The binder, a nanobody, covers a largely helical surface of a bacterial cysteine-rich CPCC domain-containing protein. Two helical stretches present a mixture of aliphatic and polar side chains there, and the target's C-terminal tail lies alongside them.

Target sequence: MTTPADCPDYPCRVCGYDLEEPPWGPDDASPSYLICDCCGAEAGLDDLDRAAATHYRDKWLADGASWFDPRARPPDWDVQAQLACVPPGFRAL

Starting nanobody: QVQLVESGGGLVQAGGSLRLSCAASGRTDLLAAMGWFRQAPGKERESVAAITLAGGSTHYADSVKGRFTISRDNSKNTVYLQMNSLKPEDTAVYYCAAGWATLIYEEKLYDYWGQGTQVTVSS

Structure prediction before any mutation:
């Protein structure tokens, strides 16, 4: 369990978005190759380790934190609250 | 939310030293980088020094290299700017800033800003 009480069970390692299923499987060791609807990161490619997640997140933030699938964006989206749900081991280096 | 409070500014003679502190409070676990910017009257605000909080990578403006040192405490909620060999052209309001990205020289990626502390260097 990598999330605080108010965070989703299956947060994106990059942006904290609720993936609704484990991006690295139930053992956190088997990449699903899910693509995050928010930041576009692919589990198993863009989030392999803390450095990779940091690099992708920096680019995503510099590009304006744009949604990969804009239809998934909630109307009251709070990027700050979502980033608080990034697993601690994948927060910025 | 994150609040930044600067301290340590003041009046000092040229050649002197000051140490600025910036304490972050609130949801500080989101912060990736902190830094110092300065603005002299009639000039645009400029980057002075910055540090990544986890990795400790630093950046300095060319005009302060060798004279200023940025550091952080063990909690990574407080950063310091040691300013040595101060010159009158260092006179400015110094602002602490913090952000979510590790792109420490990109002013636009600093999400939180302090109120500023005046540094005045007399000849």
């Amino acid at each position: 369990m990598t999330t605080p009480a108010d965070c989703p069970d299956y947060p994106c390692r990059v942006c904290g978005y609720d993936l609704e299923e484990p991006p690295w499987g139930p053992d956190d060791a088997s990449p699903s190759y899910l693509i995050c609807d928010c930041c576009g990161a692919e589990a198993g490619l863009d989030d392999l380790d803390r450095a990779a997640a940091t690099h992708y997140r920096d680019k995503w933030l510099a590009d304006g934190a744009s949604w990969f699938d804009p239809r998934a964006r909630p109307p009251d989206w709070d990027v700050q609250a979502q980033l608080a749900c990034v697993p601690p081991g994948f927060r910025a280096l | 939310q994150v609040q930044l409070v600067e301290s340590g500014g003041g009046l000092v003679q040229a050649g002197g030293s000051l140490r600025l502190s910036c304490a972050a409070s609130g949801r500080t676990d989101l912060l990736a980088a902190m830094g110092w910017f300065r603005q002299a009257p009639g000039k645009e605000r400029e980057s002075v020094a910055a540090i990544t909080l986890a990795g400790g990578s630093t950046h300095y403006a060319d005009s302060v290299k060798g004279r200023f040192t940025i550091s952080r405490d063990n909690s990574k909620n407080t950063v310091y700017l040691q300013m040595n060999s101060l010159k009158p052209e260092d006179t400015a309001v110094y602002y602490c800033a913090a952000g979510w990205a590790t792109l420490i020289y990109e002013e636009k990626l600093y999400d939180y800003w302090g109120q500023g502390t005046q540094v005045t260097v007399s000849s």

All structures and binding outcomes here come from computation, and none has been measured. Residues are numbered sequentially along each chain, not by an antibody scheme.

In the starting model, the binder's CDR3 lies across target Asp58, Leu61, Ala62, Val79, Gln80 and Leu83. CDR1 meets target Leu83, Ala84 and Arg91, CDR2 rests on target Leu93, and the binder's Gln1 hydrogen-bonds to target Gln80. Each mutant is built on the current lead, initially this starting design, and compared with it. Substitutions are always in the binder.

## Mutant 1: Ala101Lys

It would seem that Ala101Lys leaves predicted affinity for the target much lower. In the current lead, this CDR3 alanine sits against target Leu61, whereas the mutant yields no reliable model of the complex. Lysine is long and charged, and a spot where a methyl group meets a leucine may offer it neither room nor enough water. The substitution is dropped.

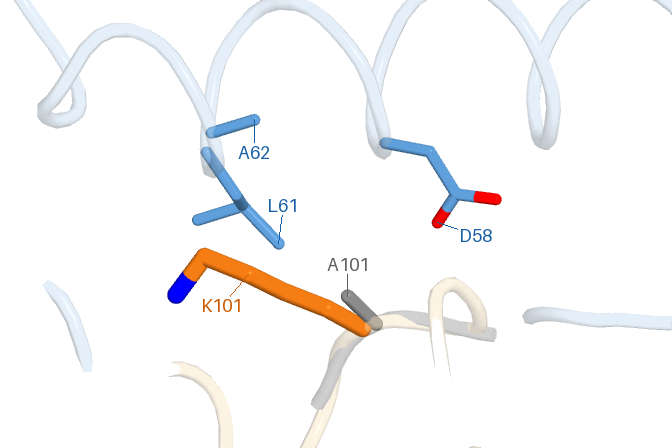
Ala101Lys overlaid on the earlier pose near target Asp58, Leu61 and Ala62, with the old side chain gray, the new one orange and target residues blue. Here and below, any dashes link polar atoms that lie close in one sampled model; the text counts only contacts that most of the models share.

## Mutant 2: Leu103Tyr and Tyr112Ala

Summary for Leu103Tyr with Tyr112Ala: a large predicted setback. In the current lead's CDR3, Leu103 lies against target Asp58, while Tyr112 both leans on and hydrogen-bonds to target Gln80. The mutant cannot be placed with confidence. Added bulk at one position and a lost polar contact at the other could each be responsible, and neither substitution is kept.

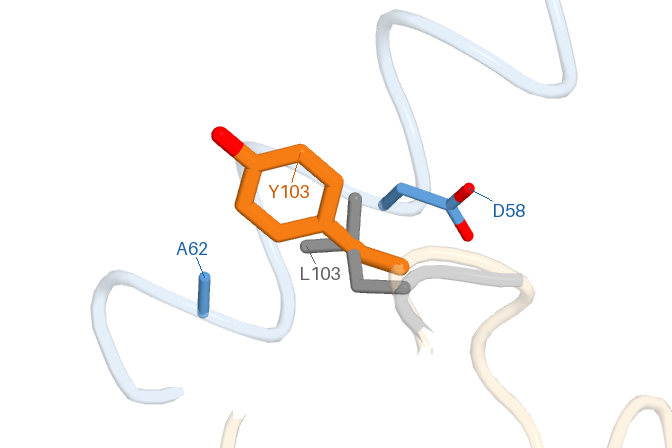
Leu103Tyr beside target Asp58 and Ala62.

## Mutant 3: Leu30Ile and Leu109Trp

With Leu30Ile and Leu109Trp, the modelled association with the target seems to deteriorate sharply. Leu30 in CDR1 covers target Leu83 and Ala84, and Leu109 in CDR3 covers target Leu61 and Ala62. No dependable pose emerges once both are replaced. Isoleucine only moves a branch point while tryptophan adds a broad, rigid ring system, so crowding at 109 is the likelier explanation, though the pair does not isolate it. The current lead stands.

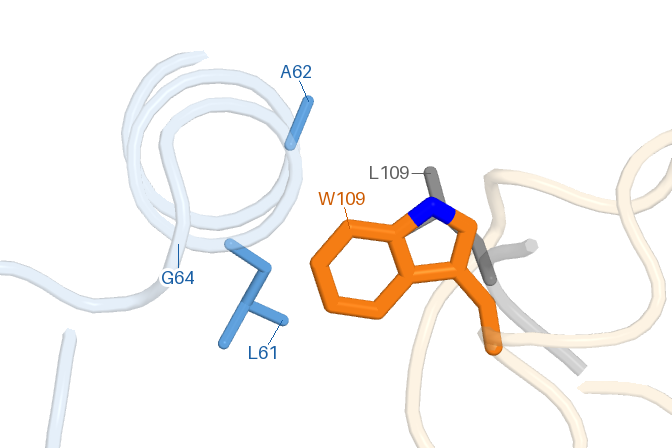
Leu109Trp near target Leu61, Ala62 and Gly64.

## Mutant 4: Trp100Leu and Tyr112Glu

Provided Trp100Leu and Tyr112Glu are present, the binder's hold on the target is predicted to tighten greatly. Trp100 in CDR3 spanned target Leu61, Val79, Gln80 and Leu83, of which the leucine retains only Gln80. Glu112 merely grazes Gln80, where the tyrosine made a hydrogen bond, and the salt bridge from binder Asp29 to target Arg91 disappears.

These thinner contacts do not explain the gain. Perhaps removing large rings lets CDR3 settle more comfortably, but neither substitution can be credited alone. Both enter the current lead.

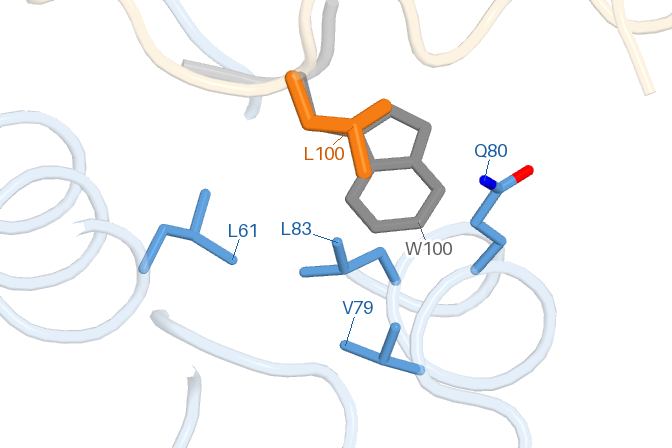
Trp100Leu among target Leu61, Val79, Gln80 and Leu83.

## Mutant 5: Gly55Ala and Thr102Leu

It would seem that Gly55Ala with Thr102Leu leaves computed affinity far lower. Gly55 in CDR2 just brushes target Leu93. Thr102 in CDR3 is more engaged, resting on target Thr54 and hydrogen-bonding to target Asp58 through both backbone and side chain. The mutant has no trustworthy pose. Leucine cannot replace a hydroxyl as a partner for a carboxylate, and alanine may restrict a backbone that needs glycine's freedom. Both are discarded.

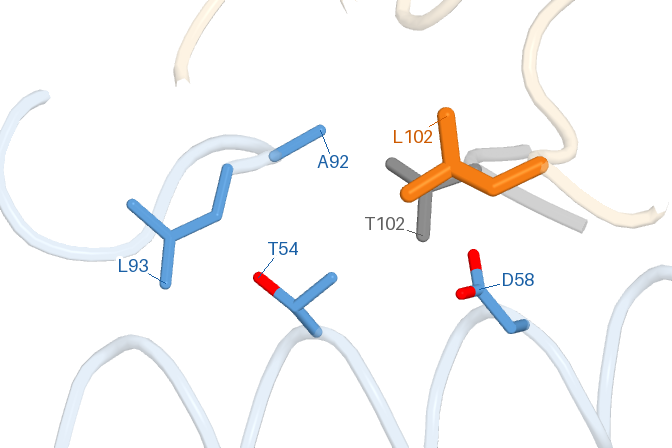
Thr102Leu superimposed on the earlier pose, with target Thr54, Asp58, Ala92 and Leu93.

## Mutant 6: Asp29Gln

Summary for Asp29Gln: an essentially neutral change in predicted binding. In the current lead, this CDR1 aspartate has only a glancing contact with target Arg91, and the glutamine has an equally faint one with target Thr2. Removing the charge at so little cost suggests that the position contributes little in this background. Asp29 stays.

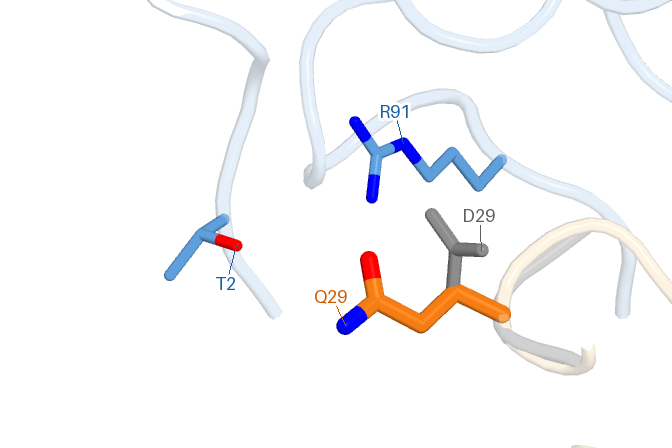
Asp29Gln with target Thr2 and Arg91.

## Mutant 7: Thr102Tyr

With Thr102Tyr, the predicted association seems to deteriorate severely. The threonine's fit against target Thr54 and its hydrogen bonds to target Asp58 give way to a complex that cannot be modelled reliably. Tyrosine also has a hydroxyl, but carries it at the far end of a ring, probably well beyond where Asp58 can use it. This single substitution shows that position 102 is sensitive in its own right, and the threonine remains.

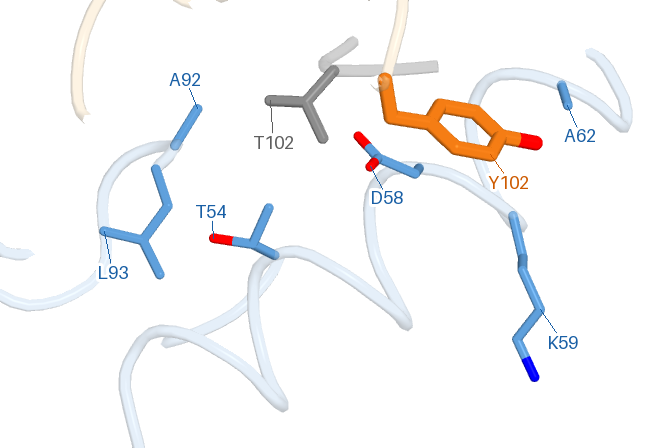
Thr102Tyr laid over the earlier pose, near target Thr54, Asp58, Lys59 and Ala62.

## Mutant 8: Thr102Ser and Glu112Tyr

Provided Thr102Ser and Glu112Tyr are both present, the binder's hold is expected to loosen greatly. Ser102 keeps the backbone hydrogen bond to target Asp58 but loses the side-chain bond and the contact with target Thr54. The restored Tyr112 hydrogen-bonds to target Gln80, and binder Leu100 gains contact with target Leu83.

Threonine's methyl group may help aim its hydroxyl, which serine leaves freer to rotate. However, this mutant also undoes part of mutant 4, so the loss cannot be assigned to serine alone. The current lead is unchanged.

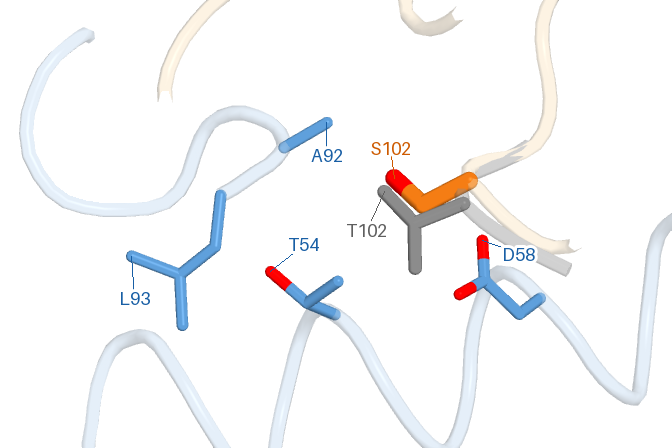
Thr102Ser next to target Thr54 and Asp58, with Ala92 and Leu93 also drawn.

## Mutant 9: Thr102Lys

It would seem that Thr102Lys leaves modelled affinity much lower. Lysine could in principle form a salt bridge with target Asp58, yet no credible pose replaces the one in which threonine hydrogen-bonds to it. Together with the leucine, tyrosine and serine mutants, this suggests that the site needs a short hydrogen-bond donor held in a particular orientation, for which opposite charge is no substitute. Thr102 is retained.

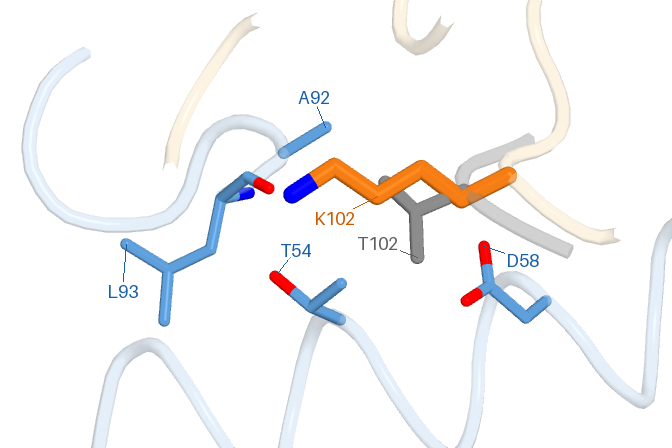
Thr102Lys placed on the earlier pose among target Thr54, Asp58, Ala92 and Leu93.

## Mutant 10: Asp29Glu and Leu103Phe

Summary for Asp29Glu with Leu103Phe: a setback in predicted binding. Glu29 only skims target Thr2 and Arg91. Phe103 extends the leucine's contact with target Asp58 to Lys59 and Ala62, while binder Thr102 comes away from target Thr54. Since position 29 accepted glutamine, the ring is the more likely cause, perhaps by shifting CDR3, but that is an inference. Neither substitution goes forward.

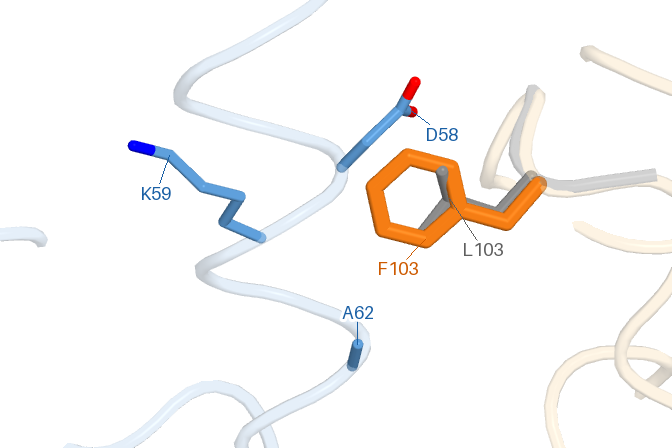
Leu103Phe against target Asp58, Lys59 and Ala62.

## Mutant 11: Ala101Thr

With Ala101Thr, the computed association seems to improve. The threonine lies against target Asp58 and Leu61, as the alanine does in the current lead, and no new hydrogen bond appears. Its compact, branched side chain may fill the space better without the length and charge that lysine brought. Binder Thr102 loses its contact with target Thr54 here too, so that contact appears dispensable. Thr101 joins the current lead.

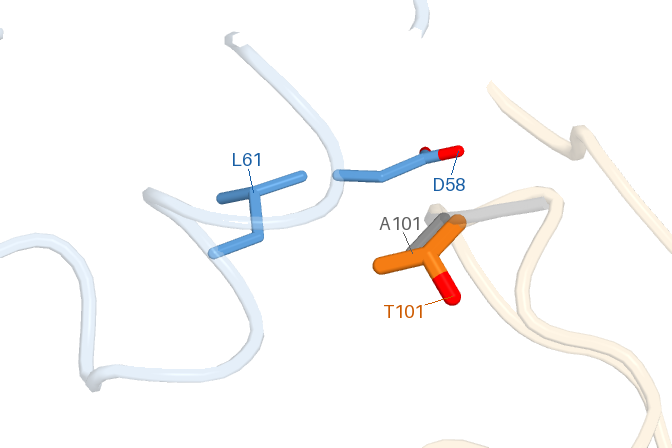
Ala101Thr beside target Asp58 and Leu61.

## Mutant 12: Gly55Phe and Leu103Tyr

Provided Gly55Phe and Leu103Tyr are present, the modelled hold on the target loosens markedly. The binder adopts a different pose, in which Phe55 lies among target Arg57, Leu83, Val86, Arg91 and Ala92, whereas the glycine only brushed Leu93. Tyr103 hardly reaches target Asp58, on which the leucine rested. The phenylalanine's broad contacts may therefore come at the expense of the CDR3 fit. Both substitutions are set aside.

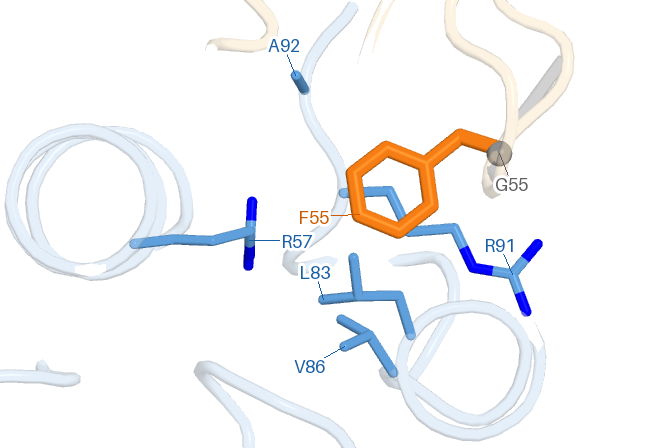
Gly55Phe with the old binder laid onto the new pose, showing target Arg57, Leu83, Val86, Arg91 and Ala92.

## Mutant 13: Thr52Asp and Leu100Ser

It would seem that Thr52Asp with Leu100Ser leaves predicted affinity far lower. In the current lead, Thr52 in CDR2 lies at the fringe of target Leu93, and Leu100 sits against target Gln80. The mutant gives no convincing complex. Aspartate brings a charge near the target's hydrophobic terminal residue and its carboxylate, while serine removes nonpolar bulk from CDR3. Either could be costly, and neither is adopted.

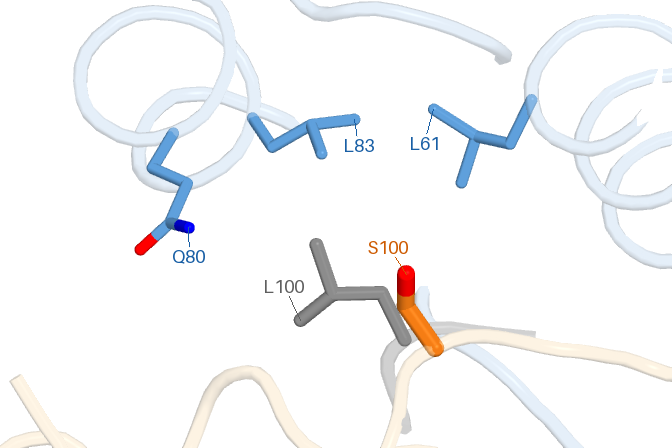
Leu100Ser overlaid on the earlier pose near target Leu61, Gln80 and Leu83.

## Mutant 14: Leu103Ser

Summary for Leu103Ser: a predicted setback. Leucine rests against target Asp58, which the shorter serine scarcely reaches, and the new hydroxyl finds no hydrogen bond to the target. The leucine may serve as a nonpolar cover beside the bonds between binder Thr102 and Asp58. Given the aromatic mutants as well, a medium-sized aliphatic side chain looks best suited, and Leu103 stays.

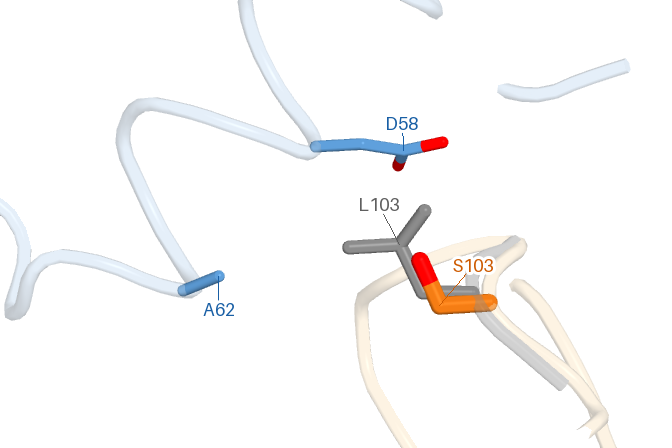
Leu103Ser near target Asp58 and Ala62.

## Mutant 15: Thr101Ala and Leu103Tyr

With Thr101Ala and Leu103Tyr, the predicted association seems to deteriorate substantially. Ala101 still touches target Asp58 and Leu61, and Tyr103 spreads beyond Asp58 to target Lys59 and Ala62. The return to alanine gives up the gain of mutant 11, and the size of the drop suggests that tyrosine adds a cost of its own. As with phenylalanine, wider contact at 103 does not come with a better prediction. The current lead is kept.

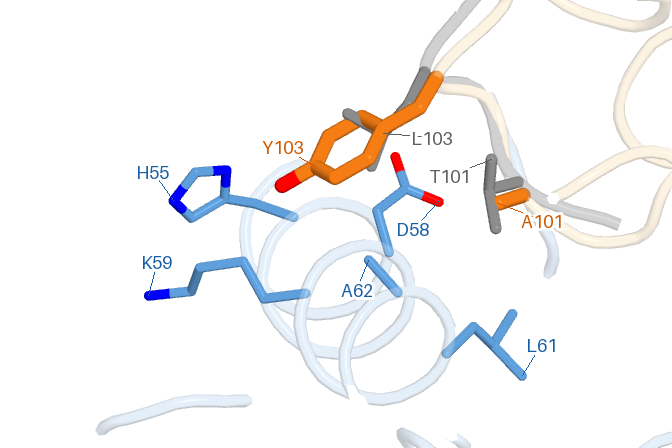
Thr101Ala and Leu103Tyr along target His55, Asp58, Lys59, Leu61 and Ala62.

## Mutant 16: Arg27Leu and Leu30Ile

Provided Arg27Leu and Leu30Ile are present, the binder's hold is predicted to tighten. In CDR1, Arg27 only grazed target Ala84, whereas Leu27 settles against target Gln80. Ile30 keeps the leucine's contacts with target Gln80, Leu83 and Ala84. Binder Glu112 now hydrogen-bonds to Gln80, while Leu100 moves off it.

The gain may reflect a better arrangement around this glutamine, though the two substitutions cannot be separated. Isoleucine's acceptance here also adds to the suspicion on Leu109Trp in mutant 3. Both substitutions are carried forward.

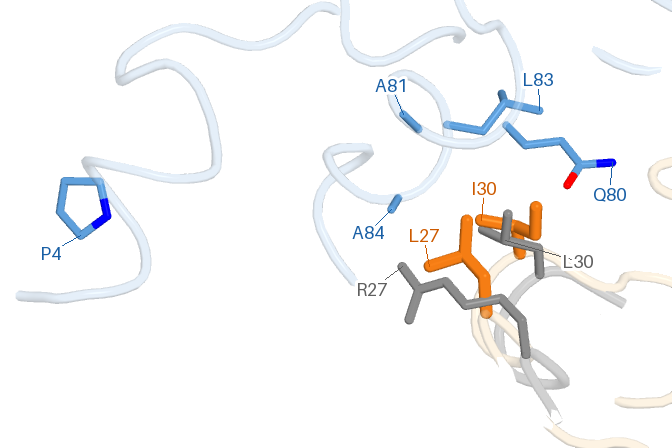
Arg27Leu and Leu30Ile near target Pro4, Gln80, Ala81, Leu83 and Ala84.

## The resulting design

Mutant 16 is the best design overall, with a confidently modelled interface and far better predicted binding than the start. It carries Arg27Leu, Leu30Ile, Trp100Leu, Ala101Thr and Tyr112Glu.

Final nanobody: QVQLVESGGGLVQAGGSLRLSCAASGLTDILAAMGWFRQAPGKERESVAAITLAGGSTHYADSVKGRFTISRDNSKNTVYLQMNSLKPEDTAVYYCAAGLTTLIYEEKLYDEWGQGTQVTVSS

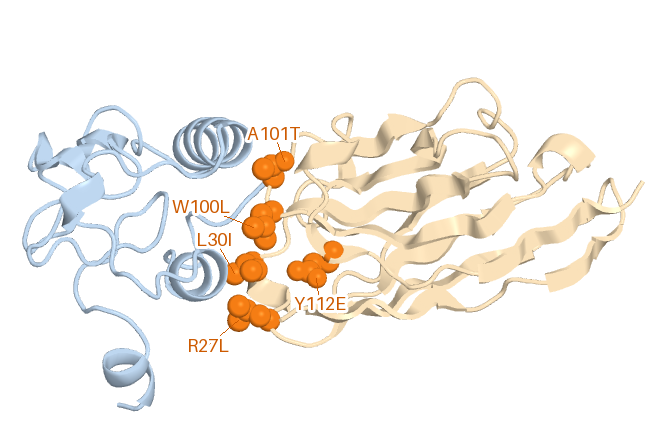
The whole final complex, with the target pale blue, the binder pale orange and the side chains that differ from the start as orange spheres.

## What this target asks of a binder

Around target Asp58 and Leu61, the predictions favor compact CDR3 residues. Binder Thr102 hydrogen-bonds to Asp58 through backbone and side chain, and every mutant replacing it fares far worse. It is best flanked by threonine at 101 and leucine at 103, with binder Leu109 against target Ala62.

Around target Gln80, Leu83 and Ala84, the models favor aliphatic side chains at binder positions 27 and 30, together with the pairing of Leu100 and Glu112, whose carboxylate accepts a hydrogen bond from Gln80. These preferences were established in pairs.

At the target's tail, the final model has binder Ala54 against Leu93 and a backbone-to-backbone hydrogen bond from binder Gly55 to the same residue, which argues for keeping the glycine. Binder Asp29 again forms a salt bridge with target Arg91, but that bridge comes and goes between models and looks secondary.

The predictions disfavor lysine at binder positions 101 and 102, tyrosine at 102 and serine at 103. Rings at 55, 103 and 109 also appear unfavorable, although they were tried only alongside other substitutions. On this surface, well-placed small and medium side chains are predicted to do better than large ones that touch more of the target.